# Nanobody variants against alpha-tubulin N-acetyltransferase

The target is isoform A of alpha-tubulin N-acetyltransferase from Diptera, possibly one domain of it: MEFRFNCHPLFRQRIVRINNSLLPTGFVAQHRREALDATAQISEIINFVGQLSAQAQGLSNPVTTSQKLRNSDHHIYLMFESNQKHGLVVGILKVGRKSLYVFDQNGETVNVTAPCVLDFYVHESRQRGGLGRELFDHMLKEENIHPEEMAIDRPSEKLLGFLQKHYGLYKKIPQMNNFVVYEGFFANKHHASDIDGRRMHITAR

The starting nanobody, numbered sequentially along its chain: QLQLVESGGGLVQAGGSMRLSCAASRNIEDYIMGWHRQAPGKQRELVAKIDGSTKYYADSVKGRFTISRDNTKNTVYLQMNSLKVEDTAVYYCAAVEDPNGPFYWGQGTQVTVSS

A model of the two together, with the target as the first chain:
Amino acid sequence: MEFRFNCHPLFRQRIVRINNSLLPTGFVAQHRREALDATAQISEIINFVGQLSAQAQGLSNPVTTSQKLRNSDHHIYLMFESNQKHGLVVGILKVGRKSLYVFDQNGETVNVTAPCVLDFYVHESRQRGGLGRELFDHMLKEENIHPEEMAIDRPSEKLLGFLQKHYGLYKKIPQMNNFVVYEGFFANKHHASDIDGRRMHITAR
Amino acid sequence: QLQLVESGGGLVQAGGSMRLSCAASRNIEDYIMGWHRQAPGKQRELVAKIDGSTKYYADSVKGRFTISRDNTKNTVYLQMNSLKVEDTAVYYCAAVEDPNGPFYWGQGTQVTVSS
């Protein structure tokens, strides 16, 4: 994806993380106008790439917009490809921690706060080049999580195949909601809501 | 709170058919509705779910069971055909408000498949 403005100043690395400030982590501006311009440019990038992601998934409305990010504690990872013009934004990955009701391996309902994959898109012209794996691996490192610890929001068949191919994820714990969770989801304390307070268990009869 | 009441369970011979119903206390259009079952000494398992017109079935029941909904009656159905002894369980209706709401459960209805 190419933009009418030079993206190179926004991308000091191939992959940048963006939070609700709408600025890359570690972005430095000398002047308020420079920060406002960067925020507007990041917002335009997020909105455009979010629209492409929605079109690729057949969604009527984007899951990912700058407004939605601004109103959340989510993280967006943008992947950049340098060139001699404005540069190219080639991928987006949105993650966030969500309070979920899920079934465990015993069929018991539990409430957990878990890292979730909320949106994932690599431009069609760059797919099959390993860029999706590079973007996802970068996110896992920055978030300090293992792939089996994540819940996946309404994954496409492409995303399910990607997770199986690259991370060996294929054994699901069936869920009633539209999240997909894999075996190993409950093996780590990253989900322990007992650390943050008492969980309410809804025992099915 | 949403309340769910199952009906239609009972005794049936292997190879037979049975239809379960789940009446909801209010409109279910915005809910993902489903059926779970728990056989004696086994874990509860998801049998089928419906989200709008999209349906999911466990592999053990594909081709034999059909989930459907009638939003005008606030009712979800499970049509069970070609029943087997291993289908014997308590069947529970469940609902979740998409995407992250708590689960609502019925009290369950016993289905017994005799050989």

All structures and binding effects here are computed predictions, not laboratory measurements.

## D to Y at position 98

In the binder's CDR3 loop, D98 forms a salt bridge with target R154 and a hydrogen bond with target N178. Should we expect tyrosine here to boost binding?

No, expect about the same, so the starting design stays. Y98 hardly reaches either partner, but binder N100 gains a hydrogen bond to the backbone of target S99, which may offset the loss.

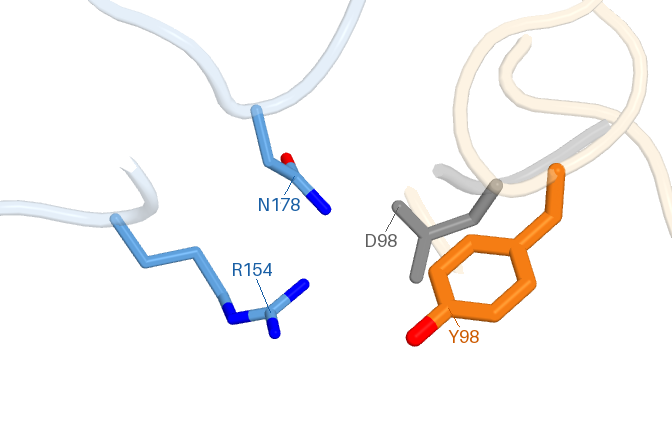
D to Y at position 98, with the old side chain gray, the new one orange, and target R154 and N178 blue. Each close-up shows one of several predicted models, with close polar atoms joined by dashes; the text counts only contacts that most of the models share.

## I to T at position 32, M to W at 33, V to F at 96

Binder I32 rests against target M176 and N177, while binder V96 packs against that methionine and M33 only grazes it. What is the expected effect of substituting all three?

Binding is expected to diminish greatly, and no reliable complex emerges. The larger rings may crowd target M176, but no single substitution can be blamed.

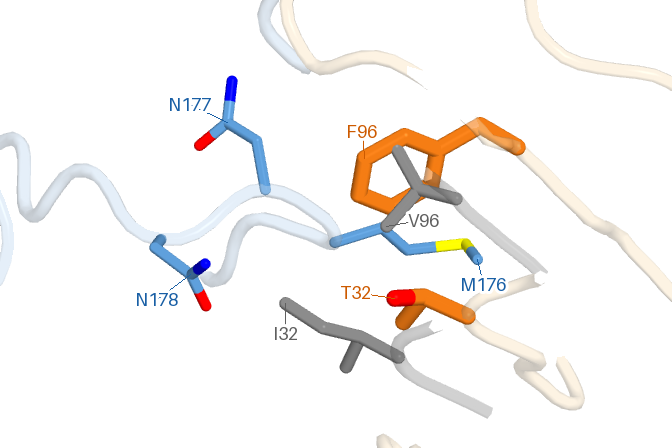
V to F at position 96 and I to T at 32, with target M176, N177 and N178.

## G to E at position 101

Binder G101, in CDR3, only brushes target Y101. Would glutamate make binding worse or better?

Far better, by prediction, and this becomes the best design so far. E101 itself still makes little contact. However, binder P99 now packs against target L100 and forms a backbone hydrogen bond with target Y101, and binder N100 settles against target S99. Binder Q43 loses its hydrogen bond to target N106. Replacing flexible glycine probably steadies the loop alongside the target's strand.

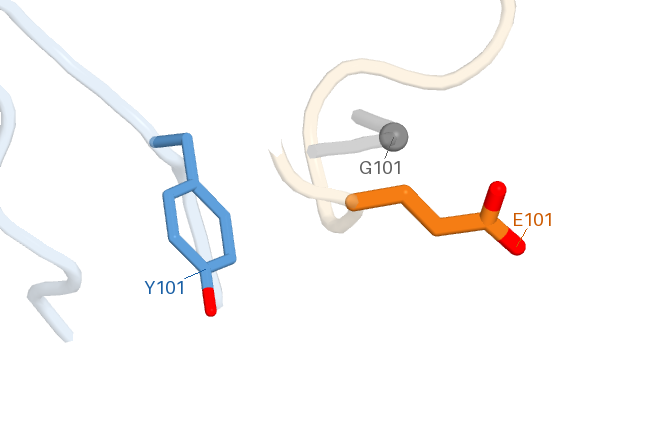
G to E at position 101, with target Y101.

## G to Q at position 34, D to N at 51, P to I at 102

Binder G34 grazes target M176, and binder P102 lies against target Y101. Binder D51 forms a salt bridge with target R154 and a hydrogen bond with N178. Does binding rise after these substitutions?

No, predicted binding falls steeply, with no dependable placement of the binder. Crowding, a lost charge and a looser loop are all possible causes.

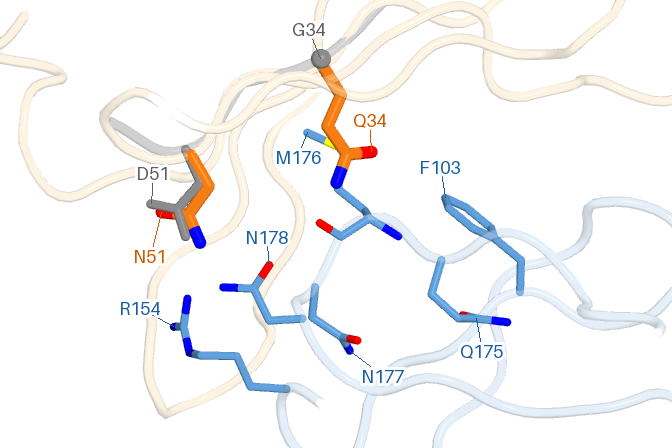
D to N at position 51 and G to Q at 34, overlaid on the earlier pose, with target F103, R154 and Q175 through N178.

## I to Q at position 32, K to N at 49, E to R at 101

Binder I32 contacts target N177, and binder E101 skims target Y101. In CDR2, K49 hydrogen-bonds to the backbone of target Q175 and N177 and leans on M176. Does this variant sacrifice binding strength?

Yes, much of the predicted strength is sacrificed, and the binding mode is uncertain. Asparagine may be too short to reach lysine's backbone partners, although the other substitutions could matter as much.

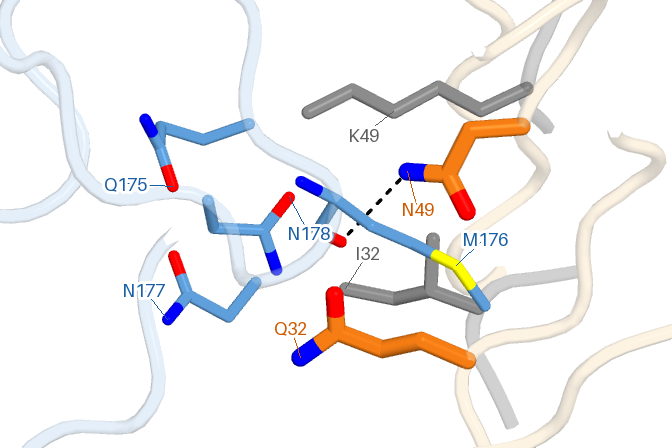
K to N at position 49 and I to Q at 32, with target Q175 through N178.

## V to L at position 96

Binder V96, in CDR3, sits against target M176. Is binding gained or reduced with leucine?

Neither: it is predicted to be about unchanged, so valine stays. L96 touches both M176 and N177 of the target, and binder Q43 regains its hydrogen bond to target N106. A slightly longer aliphatic side chain seems to fit, but added contacts need not bring a benefit.

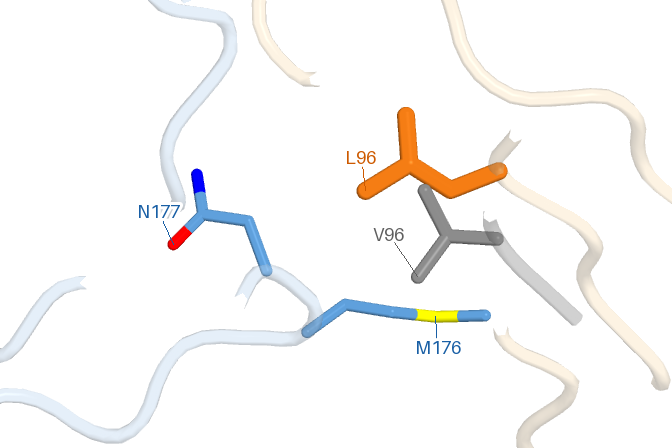
V to L at position 96, with target M176 and N177.

## P to F at position 99

Binder P99 nestles against target L100, N177 and F179, and its backbone bonds to that of target Y101. Should we expect phenylalanine to boost binding?

No, expect a large decline. F99 keeps the backbone bond but trades target N177 for K98, and binder N100 loses its packing against target S99. Proline's ring restricts the backbone, and the loop may depend on that constraint.

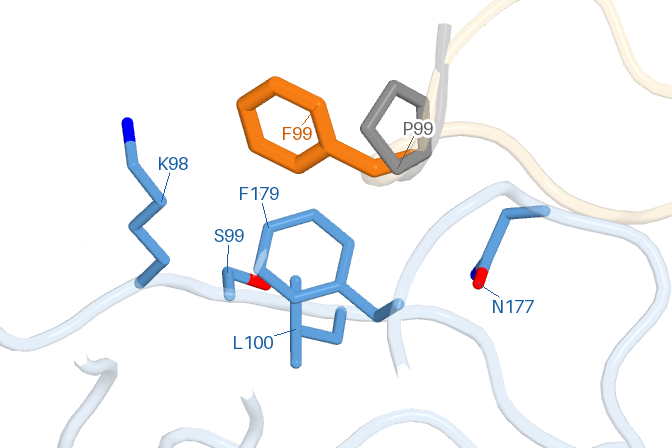
P to F at position 99, with target K98, S99, L100, N177 and F179.

## D to Y at position 51

Binder D51, in CDR2, pairs its charge with target R154 and hydrogen-bonds to target N178. In short, what should tyrosine do to binding?

It is expected to diminish binding. Y51 loses both interactions and only skims target N178, suggesting that a short, acidic side chain suits this polar spot.

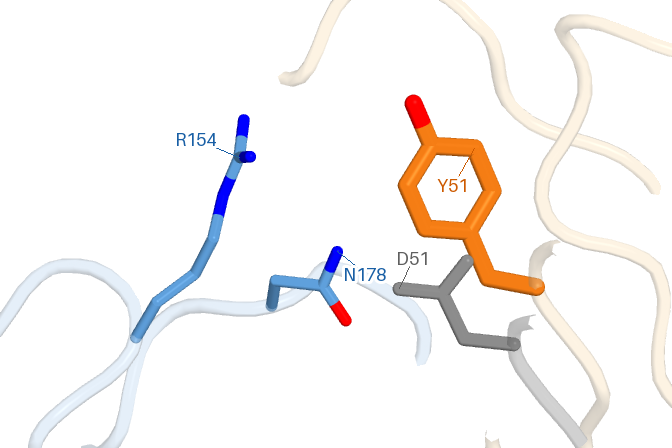
D to Y at position 51, with target R154 and N178.

## V to E at position 96, E to I at 101, F to N at 103

Binder V96 contacts target M176, and binder E101 brushes target Y101. The binder's F103 packs against the target's Y101, F103 and M176. Would these CDR3 substitutions make binding worse or better?

Far worse in the model, which finds no convincing complex. Placing polar groups against a hydrophobic patch is a plausible cause, though the three effects cannot be separated.

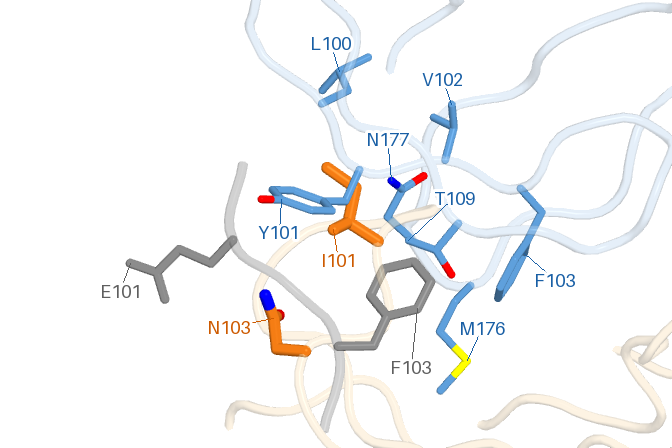
F to N at position 103 and E to I at 101, overlaid on the earlier pose, with target L100 through F103, T109, M176 and N177.

## G to R at position 34

Binder G34, in CDR1, makes only marginal contact with target M176. Does binding rise with arginine here?

No, computed binding falls sharply, and the binder cannot be placed reliably. Glycine probably leaves room near target M176 that a long, charged side chain would obstruct.

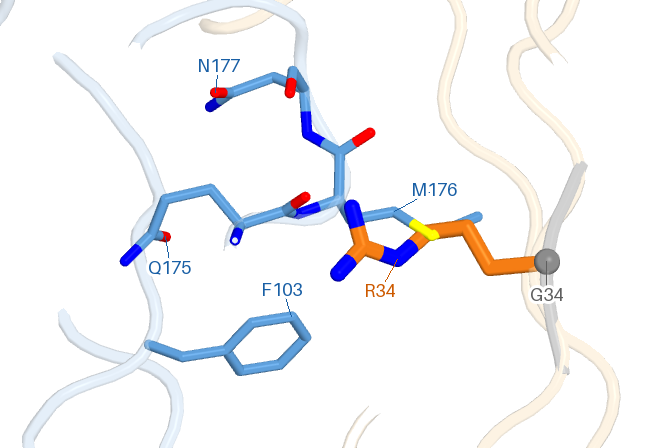
G to R at position 34, overlaid on the earlier pose, with target F103, Q175, M176 and N177.

## P to M at position 102

Binder P102, in CDR3, rests on target Y101. Does methionine sacrifice binding strength?

Yes, a large loss is predicted. M102 still contacts target Y101, but the salt bridge between binder D51 and target R154 disappears. The local contacts do not explain the loss; proline may help set the loop's shape.

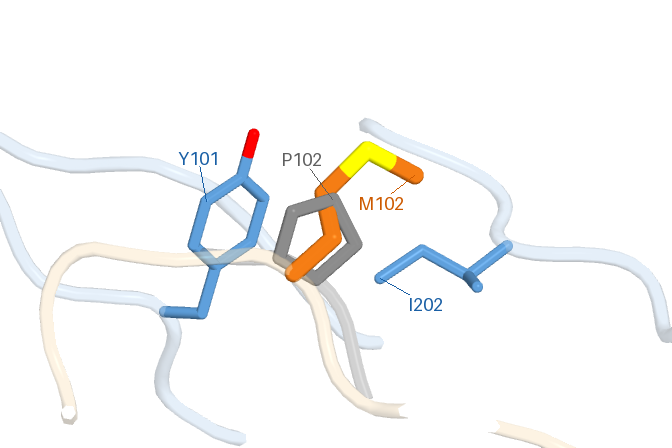
P to M at position 102, with target Y101 and I202.

## P to V at position 99

Binder P99 touches target L100, N177 and F179 and shares a backbone hydrogen bond with target Y101. Is binding gained or reduced with valine?

Greatly reduced, by prediction. V99 keeps all the same partners, so the contacts offer no explanation. As with phenylalanine, the likely cost is the loss of proline's rigidity.

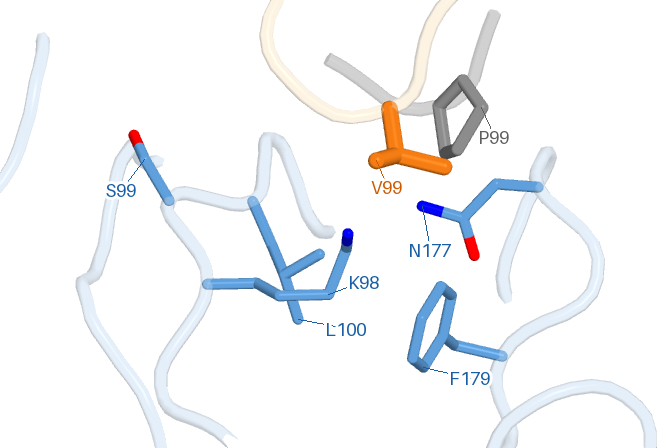
P to V at position 99, with target K98, S99, L100, N177 and F179.

## K to M at position 49, Y to F at 56, A to S at 94

Binder K49 bonds to the backbone of target Q175 and N177 and, like binder A94, packs against target M176. Binder Y56 grazes target P174. Should we expect a boost from these substitutions?

No, expect a steep decline, with no trustworthy bound structure. Methionine cannot donate lysine's hydrogen bonds, and serine adds polarity beside target M176. Either could contribute, as could the change at 56.

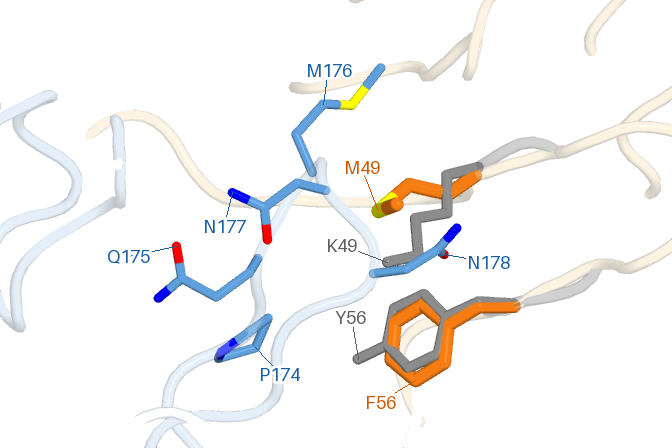
K to M at position 49 and Y to F at 56, overlaid on the earlier pose, with target P174 through N178.

## F to L at position 103

The binder's F103, in CDR3, lies against target Y101, F103 and M176. What is the expected effect of leucine?

It is expected to enhance binding, and L103 joins E101 in the best design so far. Leucine gives up target Y101 but keeps the other partners. In the binder's framework, H36 and L46 now reach target M176, and Q43 hydrogen-bonds to target N106. The gain may come from this snugger framework fit.

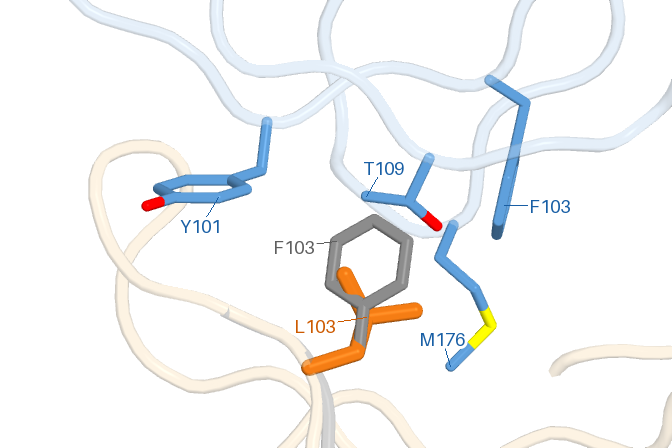
F to L at position 103, with target Y101, F103, T109 and M176.

## L to Y at position 103

Binder L103 contacts target F103 and M176. Would tyrosine make binding worse or better?

Neither, to judge by the prediction, so leucine stays. Y103 keeps both contacts, packs against target Y101, and hydrogen-bonds to that residue's backbone and to target N177. Binder L46, however, loses contact with target M176. The gains and costs may roughly cancel.

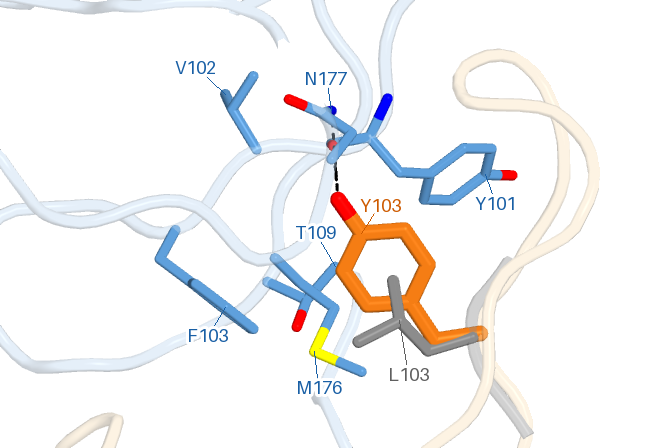
L to Y at position 103, with target Y101, V102, F103, T109, M176 and N177.

## I to L at position 32, D to S at 51, N to G at 100

Binder I32 touches target N177, binder D51 hydrogen-bonds to target N178, and binder N100 rests on target S99. Does binding rise after these substitutions?

No, it is predicted to fall. L32 adds contact with target M176, but S51 loses the hydrogen bond and G100 merely skims the target strand. Those losses, perhaps with a floppier CDR3, may outweigh the added packing.

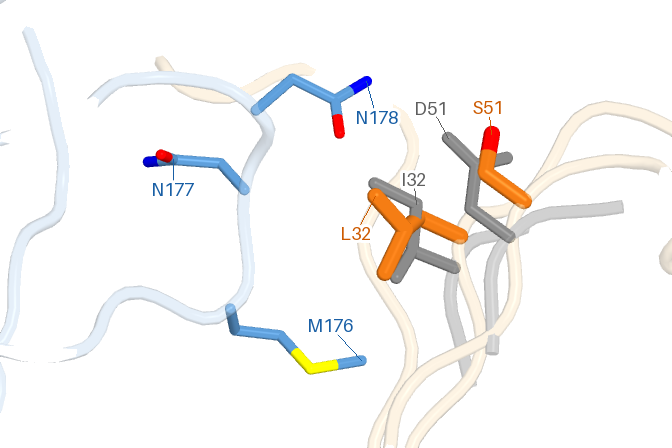
I to L at position 32 and D to S at 51, with target M176, N177 and N178.

## Y to W at position 56, E to S at 101, L to P at 103

Binder Y56 hardly reaches target P174, binder E101 brushes target Y101, and binder L103 packs against target F103 and M176. Does this variant sacrifice binding strength?

No, predicted strength improves, and all three substitutions are kept. W56 packs against target P174, P103 meets target F103 and T109, and S101 remains peripheral. Binder I32 also regains target M176. A broader ring at 56 and a stiffer CDR3 may both help, but no substitution can be credited alone.

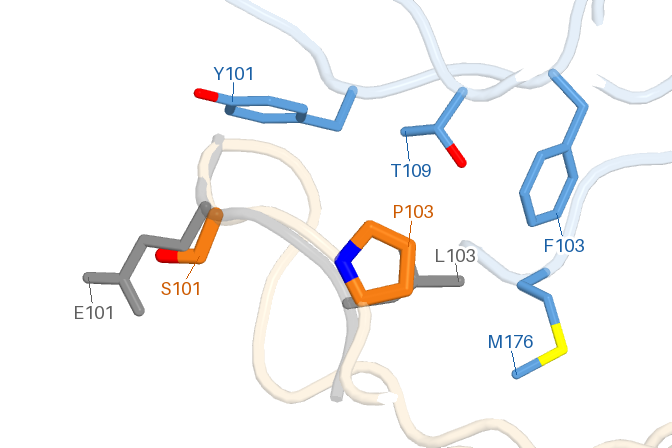
L to P at position 103 and E to S at 101, with target Y101, F103, T109 and M176.

## The best design overall

This last variant is the best overall, with a confidently modelled interface and far better predicted binding than the start. It carries Y to W at position 56, G to S at 101 and F to P at 103.

Its sequence is: QLQLVESGGGLVQAGGSMRLSCAASRNIEDYIMGWHRQAPGKQRELVAKIDGSTKWYADSVKGRFTISRDNTKNTVYLQMNSLKVEDTAVYYCAAVEDPNSPPYWGQGTQVTVSS

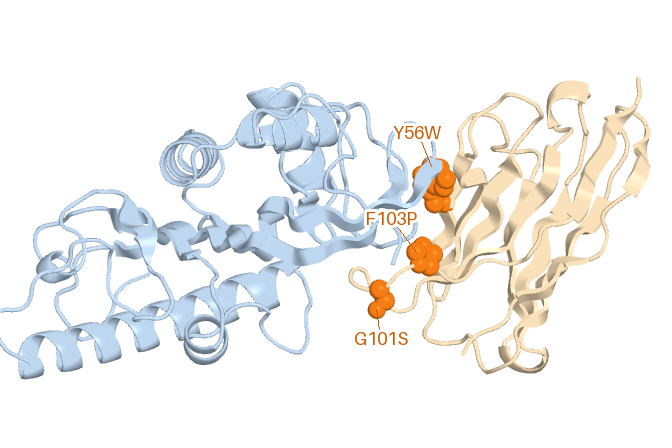
The final complex, with the target pale blue, the binder pale orange, and side chains that differ from the start as orange spheres.

## What this target wants from a binder

The predictions favor a close, largely hydrophobic fit around target M176, supplied by binder I32, H36, L46, A94 and V96, with glycine at 34 apparently leaving room. Beside it, they favor lysine at binder position 49 to bond to the target's loop backbone, and aspartate at 51 to meet target R154 and N178.

Along the target's strand, they favor a constrained CDR3, with prolines at 99 and 102 and glutamate or serine in place of glycine at 101. Target F103 is covered by binder H36, W105 and position 103, where leucine and tyrosine both serve. Proline also serves there in combination with S101 and with W56, which lies against target P174.

The predictions argue against replacing binder P99 or P102, adding bulk at 34, or giving up the aspartate at 51. Less certainly, since these changes come only in combinations, they also disfavor removing K49 or placing polar side chains against target M176.